Designing an antibody against the Doc toxin

The target was Doc, the "death on curing" toxin, from Xanthomonadales. The site was a mostly helical surface near its N-terminus, mixing charged and polar side chains with hydrophobic ones.

Target sequence: MKIRYTRSAQQDLRDLLHYGLAHWPGTAVAFVTQLRARLESTLTQHPRAGRKGREKGTREFVLAGTRHIVVYLPPSESNPDVIVVRVLHGAQQWPEQTEEA

The binder was an antibody Fv, made of a heavy variable domain (VH) and a light one (VL), with residues numbered sequentially along each chain.

Starting design: VH: EVQLLESGGGVVQPGGSLRLSCAASGFLVSDASMNWVRQAPGRGLEWVSAIDKVLEFDYYADSVKGRFTISRDNSKNTLYLQMNSLRAEDTAVYYCAKNTWVTVNGFLTEIIEYWGQGTLVTVSS VL: DIVMTQSPLSLPVTPGEPASISCRSSQSLLYYKGVNFLDWYLQKPGQSPQLLIYLASNRASGVPDRFSGSGSGTDFTLKISRVEAEDVGVYYCMQSKKYPFTFGQGTRLEIK

Modelled complex:
Amino acid sequence: MKIRYTRSAQQDLRDLLHYGLAHWPGTAVAFVTQLRARLESTLTQHPRAGRKGREKGTREFVLAGTRHIVVYLPPSESNPDVIVVRVLHGAQQWPEQTEEA
Amino acid sequence: EVQLLESGGGVVQPGGSLRLSCAASGFLVSDASMNWVRQAPGRGLEWVSAIDKVLEFDYYADSVKGRFTISRDNSKNTLYLQMNSLRAEDTAVYYCAKNTWVTVNGFLTEIIEYWGQGTLVTVSS
Amino acid sequence: DIVMTQSPLSLPVTPGEPASISCRSSQSLLYYKGVNFLDWYLQKPGQSPQLLIYLASNRASGVPDRFSGSGSGTDFTLKISRVEAEDVGVYYCMQSKKYPFTFGQGTRLEIK
């Protein structure tokens, strides 16, 4: 079982990194790196522990100690991997969010 | 001085495979985000793939996803592009490129600054 | 994907005269602190691309001050105040806001 990321999820983490680099450049890299490590650890240990997501087939959990919501597809018969679909800040709209500059 | 030297290009039949290499000097490939960019003969530039240093993601253009794999060997200080299931439309000069960190208006980010000389891949019957 | 559109695609210029190249993106490239994820490259005949302008308006090291970049959001311009023979080549804009990174089609600058 591997943790894979959609293009949207990768972009979400890149956007978070850029936000951190703009506001707290001294700690931004460490914060985003640790956030990724924690979400992967959670999903590796408990791939179905999240609640049913707002999009069909997804599950969601709030990453402990943060306001970030991880949206993912759990393992299935057709795909043994966990697929992270989004990594959202709690103020973002979901599922029909659009990227804004 | 940052230098990038691509190799491994050649002529291959459709469906074949090649592995491109990009030998780096003046920096450690483990410390930088890096890219592959290609240019079909007489055509413009197309970004193909990147490996991100900070987030450690691999990224691919849709045209190559599932067929190409970016990787690096830190002991040889070399970036690779493994190209499988090659098609005629993959015919191009392939460039290796290195990112540099810059600060603009207090915002720290990366730009693609250094490029190699390119290596030609020809996919032909 | 963000589509990058350059104009003109061919630009014949008399040496000593100004040149201007337009780049338009299908989505805003603007980010925090007024930064735009738009870079300009020059590919001289037979050479690899070289960075000219990064993040819309910043000249790369060694780039002459006759080159300038401007614009924000979706509309960007590269200007050459006085074209020299060494400026011949193909100019590309590229966005780096979102993967996949995408280039404009290129503008071929030639001496009349």

All structures and binding outcomes here were predicted in silico, and none was measured. Each trial applied one or two edits to the running best and was compared with it.

1. VL S96L, in CDR-L3, increased predicted affinity and was carried forward. Both serine and leucine hydrogen-bonded to target Arg14 through the backbone, so any benefit was probably indirect. Elsewhere, VH Thr109 gained a hydrogen bond to target His18, while VL Tyr31 and Lys33 lost theirs to the backbone of target Tyr19 and Ala22, respectively.

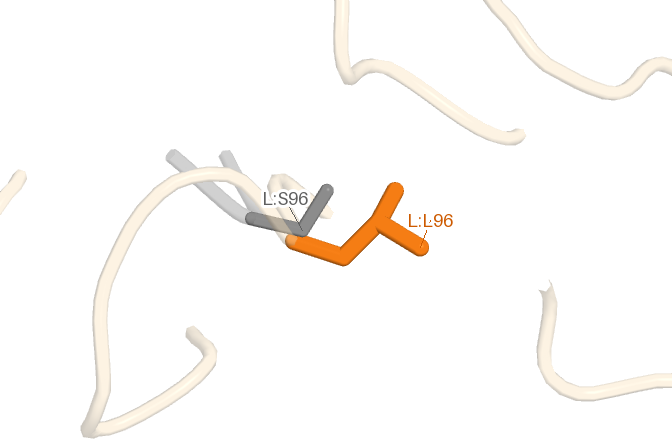
VL S96L is shown with the old side chain in gray and the new in orange, with no target residue (blue in close-ups) near enough to be drawn. Here and below, any dashes link polar atoms that lie close in one sampled model; the text counts only contacts that most of the models share.

2. VH F57Y, in CDR-H2, made the modelled interaction far weaker and was dropped. Phenylalanine had nestled against target Tyr5, Gln10, Leu13 and Arg36, whereas the variant could not be placed reliably on the target. Tyrosine adds only a hydroxyl, which may have been awkward to accommodate among those neighbours.

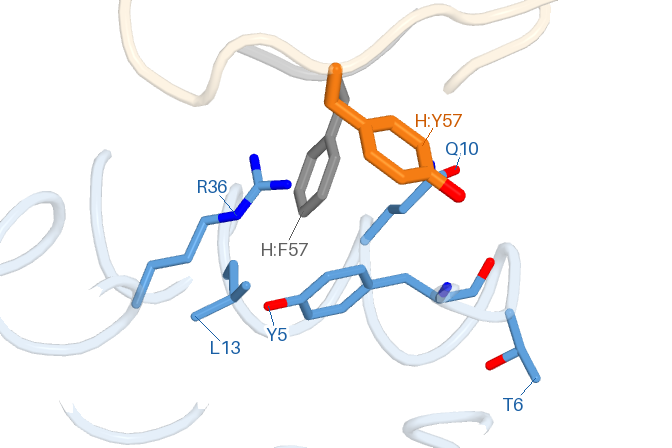
VH F57Y is laid onto the earlier design's pose, beside target Tyr5, Thr6, Gln10, Leu13 and Arg36.

3. VH L55G, in the same loop, had a large negative predicted effect. Leucine had contacted target Leu13, Arg14, Leu17 and Val32, with a backbone hydrogen bond to Arg36. No dependable pose emerged for the variant. Glycine presumably left this largely hydrophobic patch uncovered and may have loosened the loop, so leucine stayed.

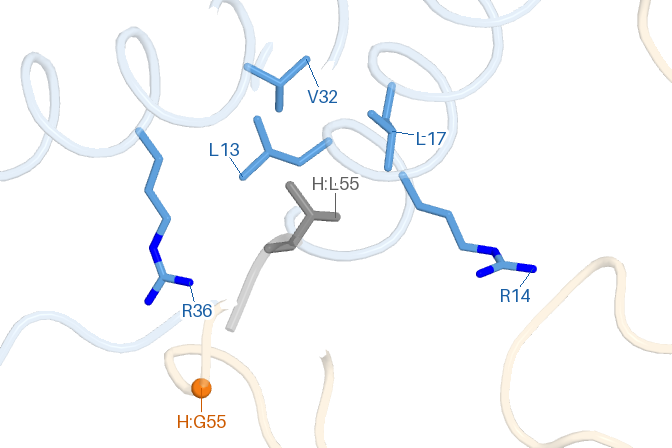
VH L55G is laid onto the earlier design's pose, with target Leu13, Arg14, Leu17, Val32 and Arg36.

4. VH L55I and the CDR-L1 edit VL Y31F together decreased predicted affinity sharply and were discarded. Isoleucine kept most of leucine's contacts but missed target Val32. Phenylalanine still lay against target His18, but lacked the hydroxyl to bond with Asp15. The pose also shifted, and VH Thr109 lost its hydrogen bond to target His18. Either edit, or both, could have been responsible.

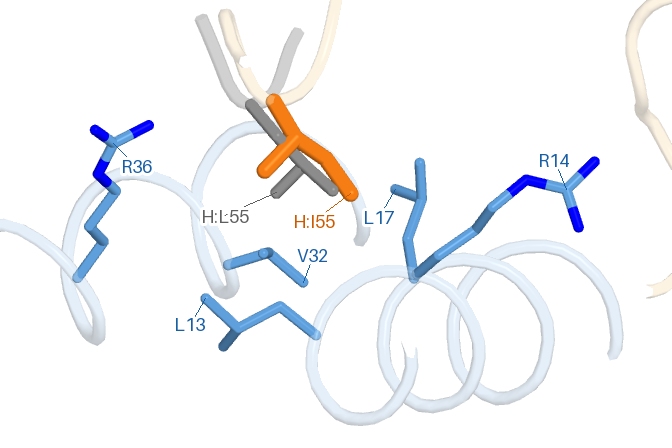
VH L55I is shown among target Leu13, Arg14, Leu17, Val32 and Arg36.

5. VH E56K, in CDR-H2, was predicted to boost binding and joined the running best. Glutamate and lysine each only grazed target Arg36. The contacts did not explain the gain, and simple charge pairing with that arginine would have favored glutamate.

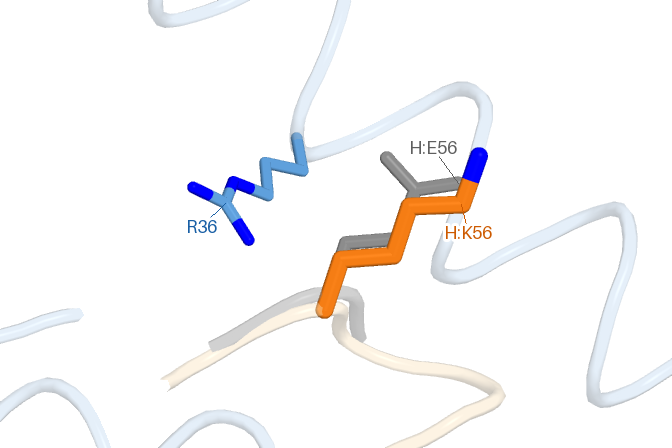
VH E56K is shown beside target Arg36.

6. VH Y59T in CDR-H2, paired with VL P100Q in CDR-L3, left predicted affinity about the same, and neither was kept. Threonine gave up most of tyrosine's contact with target Gln10, while glutamine replaced proline's packing against target Arg7 with a hydrogen bond. VL Tyr99 also settled against target Arg7, Gln10 and Gln11, so gains and losses may have cancelled.

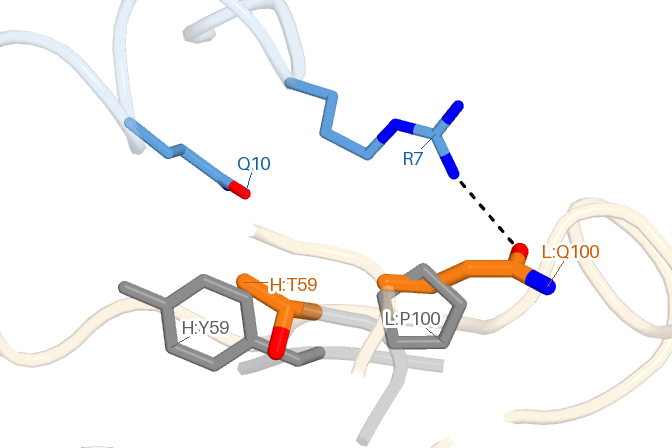
VL P100Q and VH Y59T are shown with target Arg7 and Gln10.

7. With VL F37N, in CDR-L1, the modelled interaction got weaker, and the running best stood. Phenylalanine had only brushed target Arg14 and His18, and asparagine made no consistent contact. VH Phe107 also lost touch with target Leu21, suggesting that the VL ring helped support the neighbouring CDR-H3.

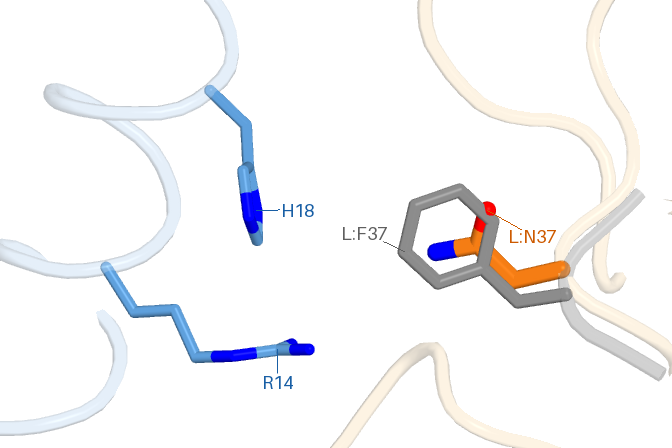
VL F37N is shown near target Arg14 and His18.

8. VH L108P in CDR-H3 and VL Y31R in CDR-L1 had a positive predicted effect, and both were carried forward. Proline retained leucine's contact with target Leu21 and added Pro25. Tyrosine had hydrogen-bonded to target Asp15 and rested against His18; arginine formed a salt bridge with the former and a hydrogen bond with the latter. VL Tyr32 gained contact with target His23, while VH Thr109 lost its bond to target His18. Charge pairing and broader packing were both plausible contributors, but neither edit was tested alone.

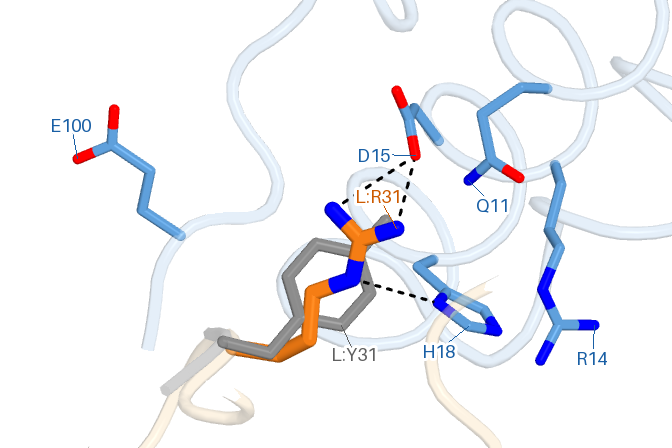
VL Y31R is shown with target Gln11, Arg14, Asp15, His18 and Glu100.

9. VH F107A, in CDR-H3, made little difference to predicted binding and was not adopted. Phenylalanine had spanned target His18, Leu21 and Ala22, whereas alanine reached only Ala22. Despite its visible contacts, the ring apparently contributed little overall.

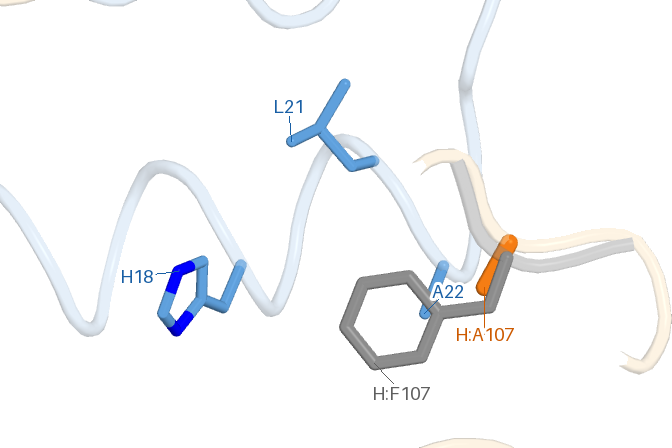
VH F107A is shown beside target His18, Leu21 and Ala22.

10. VH K56Y and the CDR-L1 edit VL Y32R were predicted to diminish binding and were set aside. The new VH tyrosine, like lysine, scarcely reached target Arg36. The VL arginine preserved contacts with target Tyr19, Ala22 and His23 but lost His18, and VL Arg31 now sat close to target Arg14. Lost ring packing and repulsion between positive charges may have hurt, although removing the VH lysine could also have mattered.

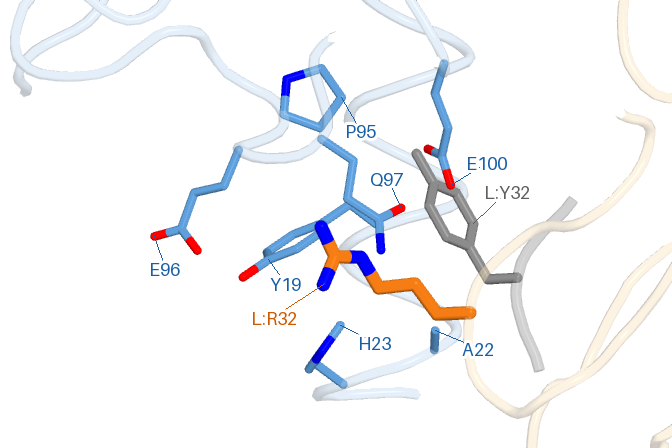
VL Y32R is shown with target residues including Tyr19, Ala22, His23, Glu96 and Glu100.

11. After VH L55W, predicted affinity held roughly steady, so leucine remained. Tryptophan kept the contacts with target Leu13, Leu17 and Val32 and the backbone bond to Arg36. It traded packing against target Arg14 for Leu35 and Arg36, and hydrogen-bonded to the Leu13 backbone. VH Asp58 gained a backbone hydrogen bond to target Gln10, while VL Lys33 lost contact with target Ala22. The patch seemed to accept a larger hydrophobic group without rewarding it.

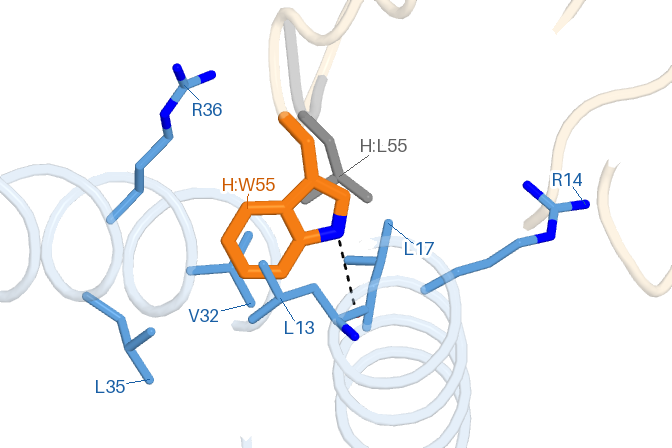
VH L55W is shown among target Leu13, Arg14, Leu17, Val32, Leu35 and Arg36.

12. The predicted effect of VH Y59W was about neutral, and it was not retained. Either aromatic side chain lay against target Gln10. The larger ring found no new partner, while VL Phe101 lost contact with target Arg14 and VL Arg31 came close to that same positive charge.

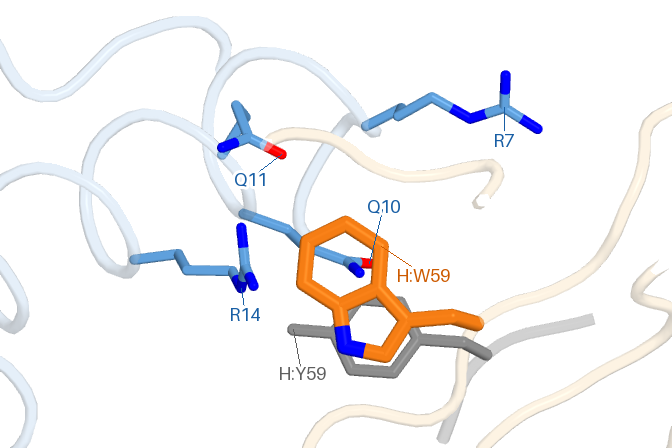
VH Y59W is shown with target Arg7, Gln10, Gln11 and Arg14.

13. VL Y32F left the modelled interaction essentially unchanged, and tyrosine stayed. Both rings lay against target His18, Tyr19, Ala22 and His23, which suggested that the hydroxyl was dispensable here.

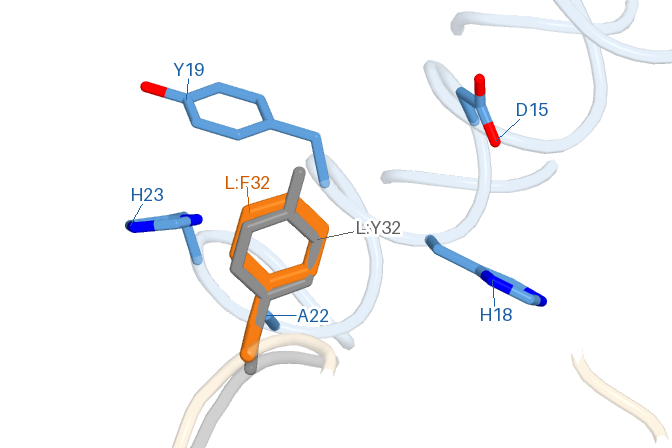
VL Y32F is shown with target Asp15, His18, Tyr19, Ala22 and His23.

14. Combining VH L55D with the CDR-L3 edit VL Y99L greatly decreased predicted affinity, and both were rejected. VH Leu55 had covered the patch around target Leu13, Leu17 and Val32, and VL Tyr99 had leaned on target Arg14. The variant's placement was too uncertain to read contacts from. Burying aspartate's charge against hydrophobic residues would probably be costly, but the VL edit's share was unknown.

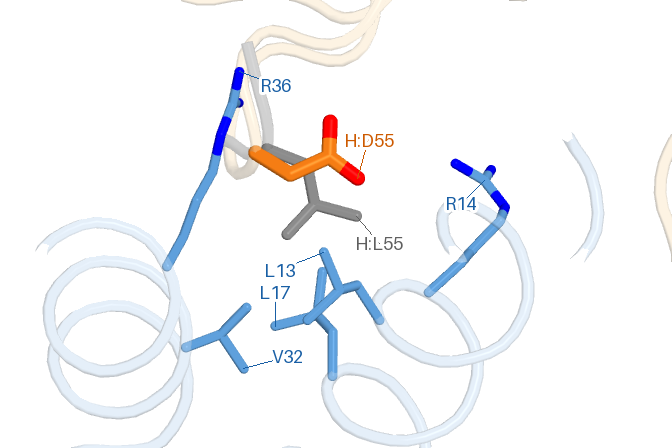
VH L55D is shown with target Leu13, Arg14, Leu17, Val32 and Arg36.

15. VH D58S, in CDR-H2, had no appreciable predicted effect and was left out. Aspartate and serine both made only glancing contact with target Gln10, consistent with a peripheral position whose charge mattered little.

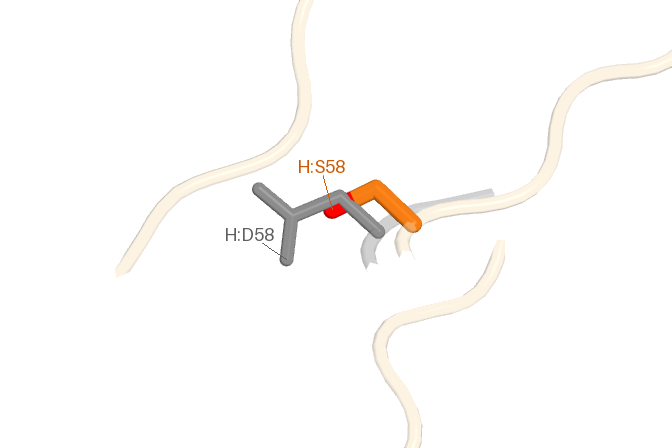
VH D58S is shown with no target residue close enough to be drawn.

16. VH F57Y, this time with VH G106N in CDR-H3, weakened the modelled interaction, leaving the running best in place. Tyrosine matched phenylalanine's contacts with target Tyr5, Gln10, Leu13 and Arg36. Asparagine, like glycine, only skimmed target Leu21, Ala22 and Pro25, and VL Lys33 gained a hydrogen bond to the target's Ala22 backbone. These contacts did not explain the decline, though trial 2 pointed toward the tyrosine.

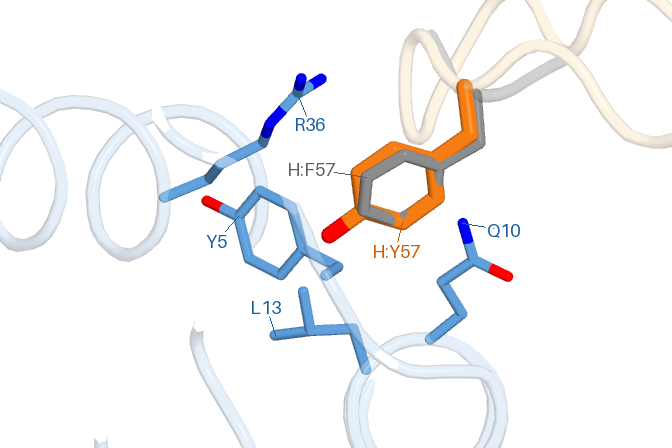
VH F57Y is shown among target Tyr5, Gln10, Leu13 and Arg36.

17. For VH F57I with VH F107S, the predicted effect was negative, and neither was kept. Isoleucine held on to target Gln10 but lost Tyr5, Leu13 and Arg36. Serine retained target Ala22 but lost His18 and Leu21, and VL Arg31 no longer hydrogen-bonded to target His18. Since alanine had been tolerated at VH position 107, isoleucine was the likelier cause, though serine was never tested alone.

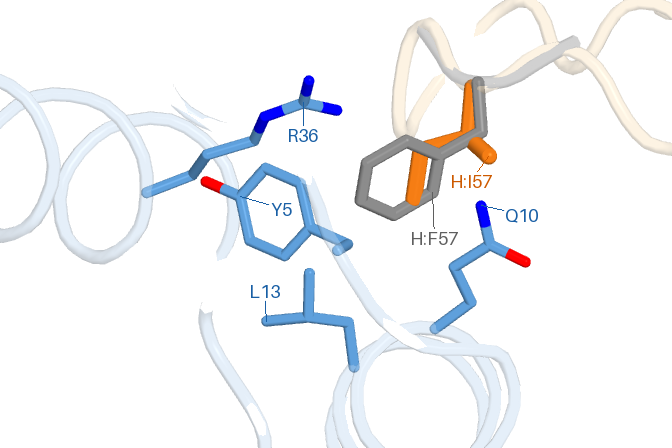
VH F57I is shown among target Tyr5, Gln10, Leu13 and Arg36.

The overall best was the design from trial 8, carrying VH E56K, VH L108P, VL Y31R and VL S96L. Its predicted binding was far stronger than the starting design's, and its interface was modelled with confidence.

Final design: VH: EVQLLESGGGVVQPGGSLRLSCAASGFLVSDASMNWVRQAPGRGLEWVSAIDKVLKFDYYADSVKGRFTISRDNSKNTLYLQMNSLRAEDTAVYYCAKNTWVTVNGFPTEIIEYWGQGTLVTVSS VL: DIVMTQSPLSLPVTPGEPASISCRSSQSLLRYKGVNFLDWYLQKPGQSPQLLIYLASNRASGVPDRFSGSGSGTDFTLKISRVEAEDVGVYYCMQLKKYPFTFGQGTRLEIK

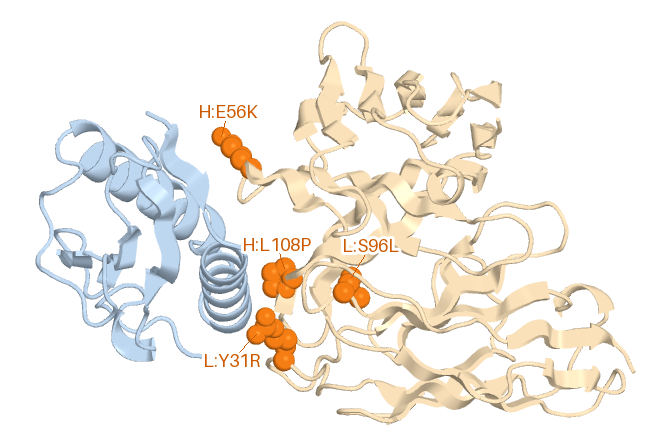
The whole final complex is shown with the target in pale blue, the binder in pale orange and the side chains that differ from the start as orange spheres.

Against this target, the predictions favored a hydrophobic CDR-H2. VH position 55 suited leucine or tryptophan over target Leu13, Leu17 and Val32, and VH position 57 did best with phenylalanine against target Tyr5, Gln10, Leu13 and Arg36. In CDR-L1, they favored keeping VL Phe37 and accepted tyrosine or phenylalanine at VL position 32, both beside target His18.

They also favored, as a pair, a positive VL Arg31 facing target Asp15 and VH Pro108 against target Leu21 and Pro25. VL Leu96 and VH Lys56 improved predicted binding without new contacts of their own. Salt bridges from VH Asp62 and VL Asp1 to target Arg7 were present but untested, while VH positions 58, 59 and 107 tolerated some change.

The clearest things to avoid, by these predictions, were glycine at VH position 55, tyrosine at VH position 57 and asparagine at VL position 37. Paired edits also cast doubt on isoleucine or aspartate at VH position 55, isoleucine at VH position 57, phenylalanine at VL position 31 and arginine at VL position 32.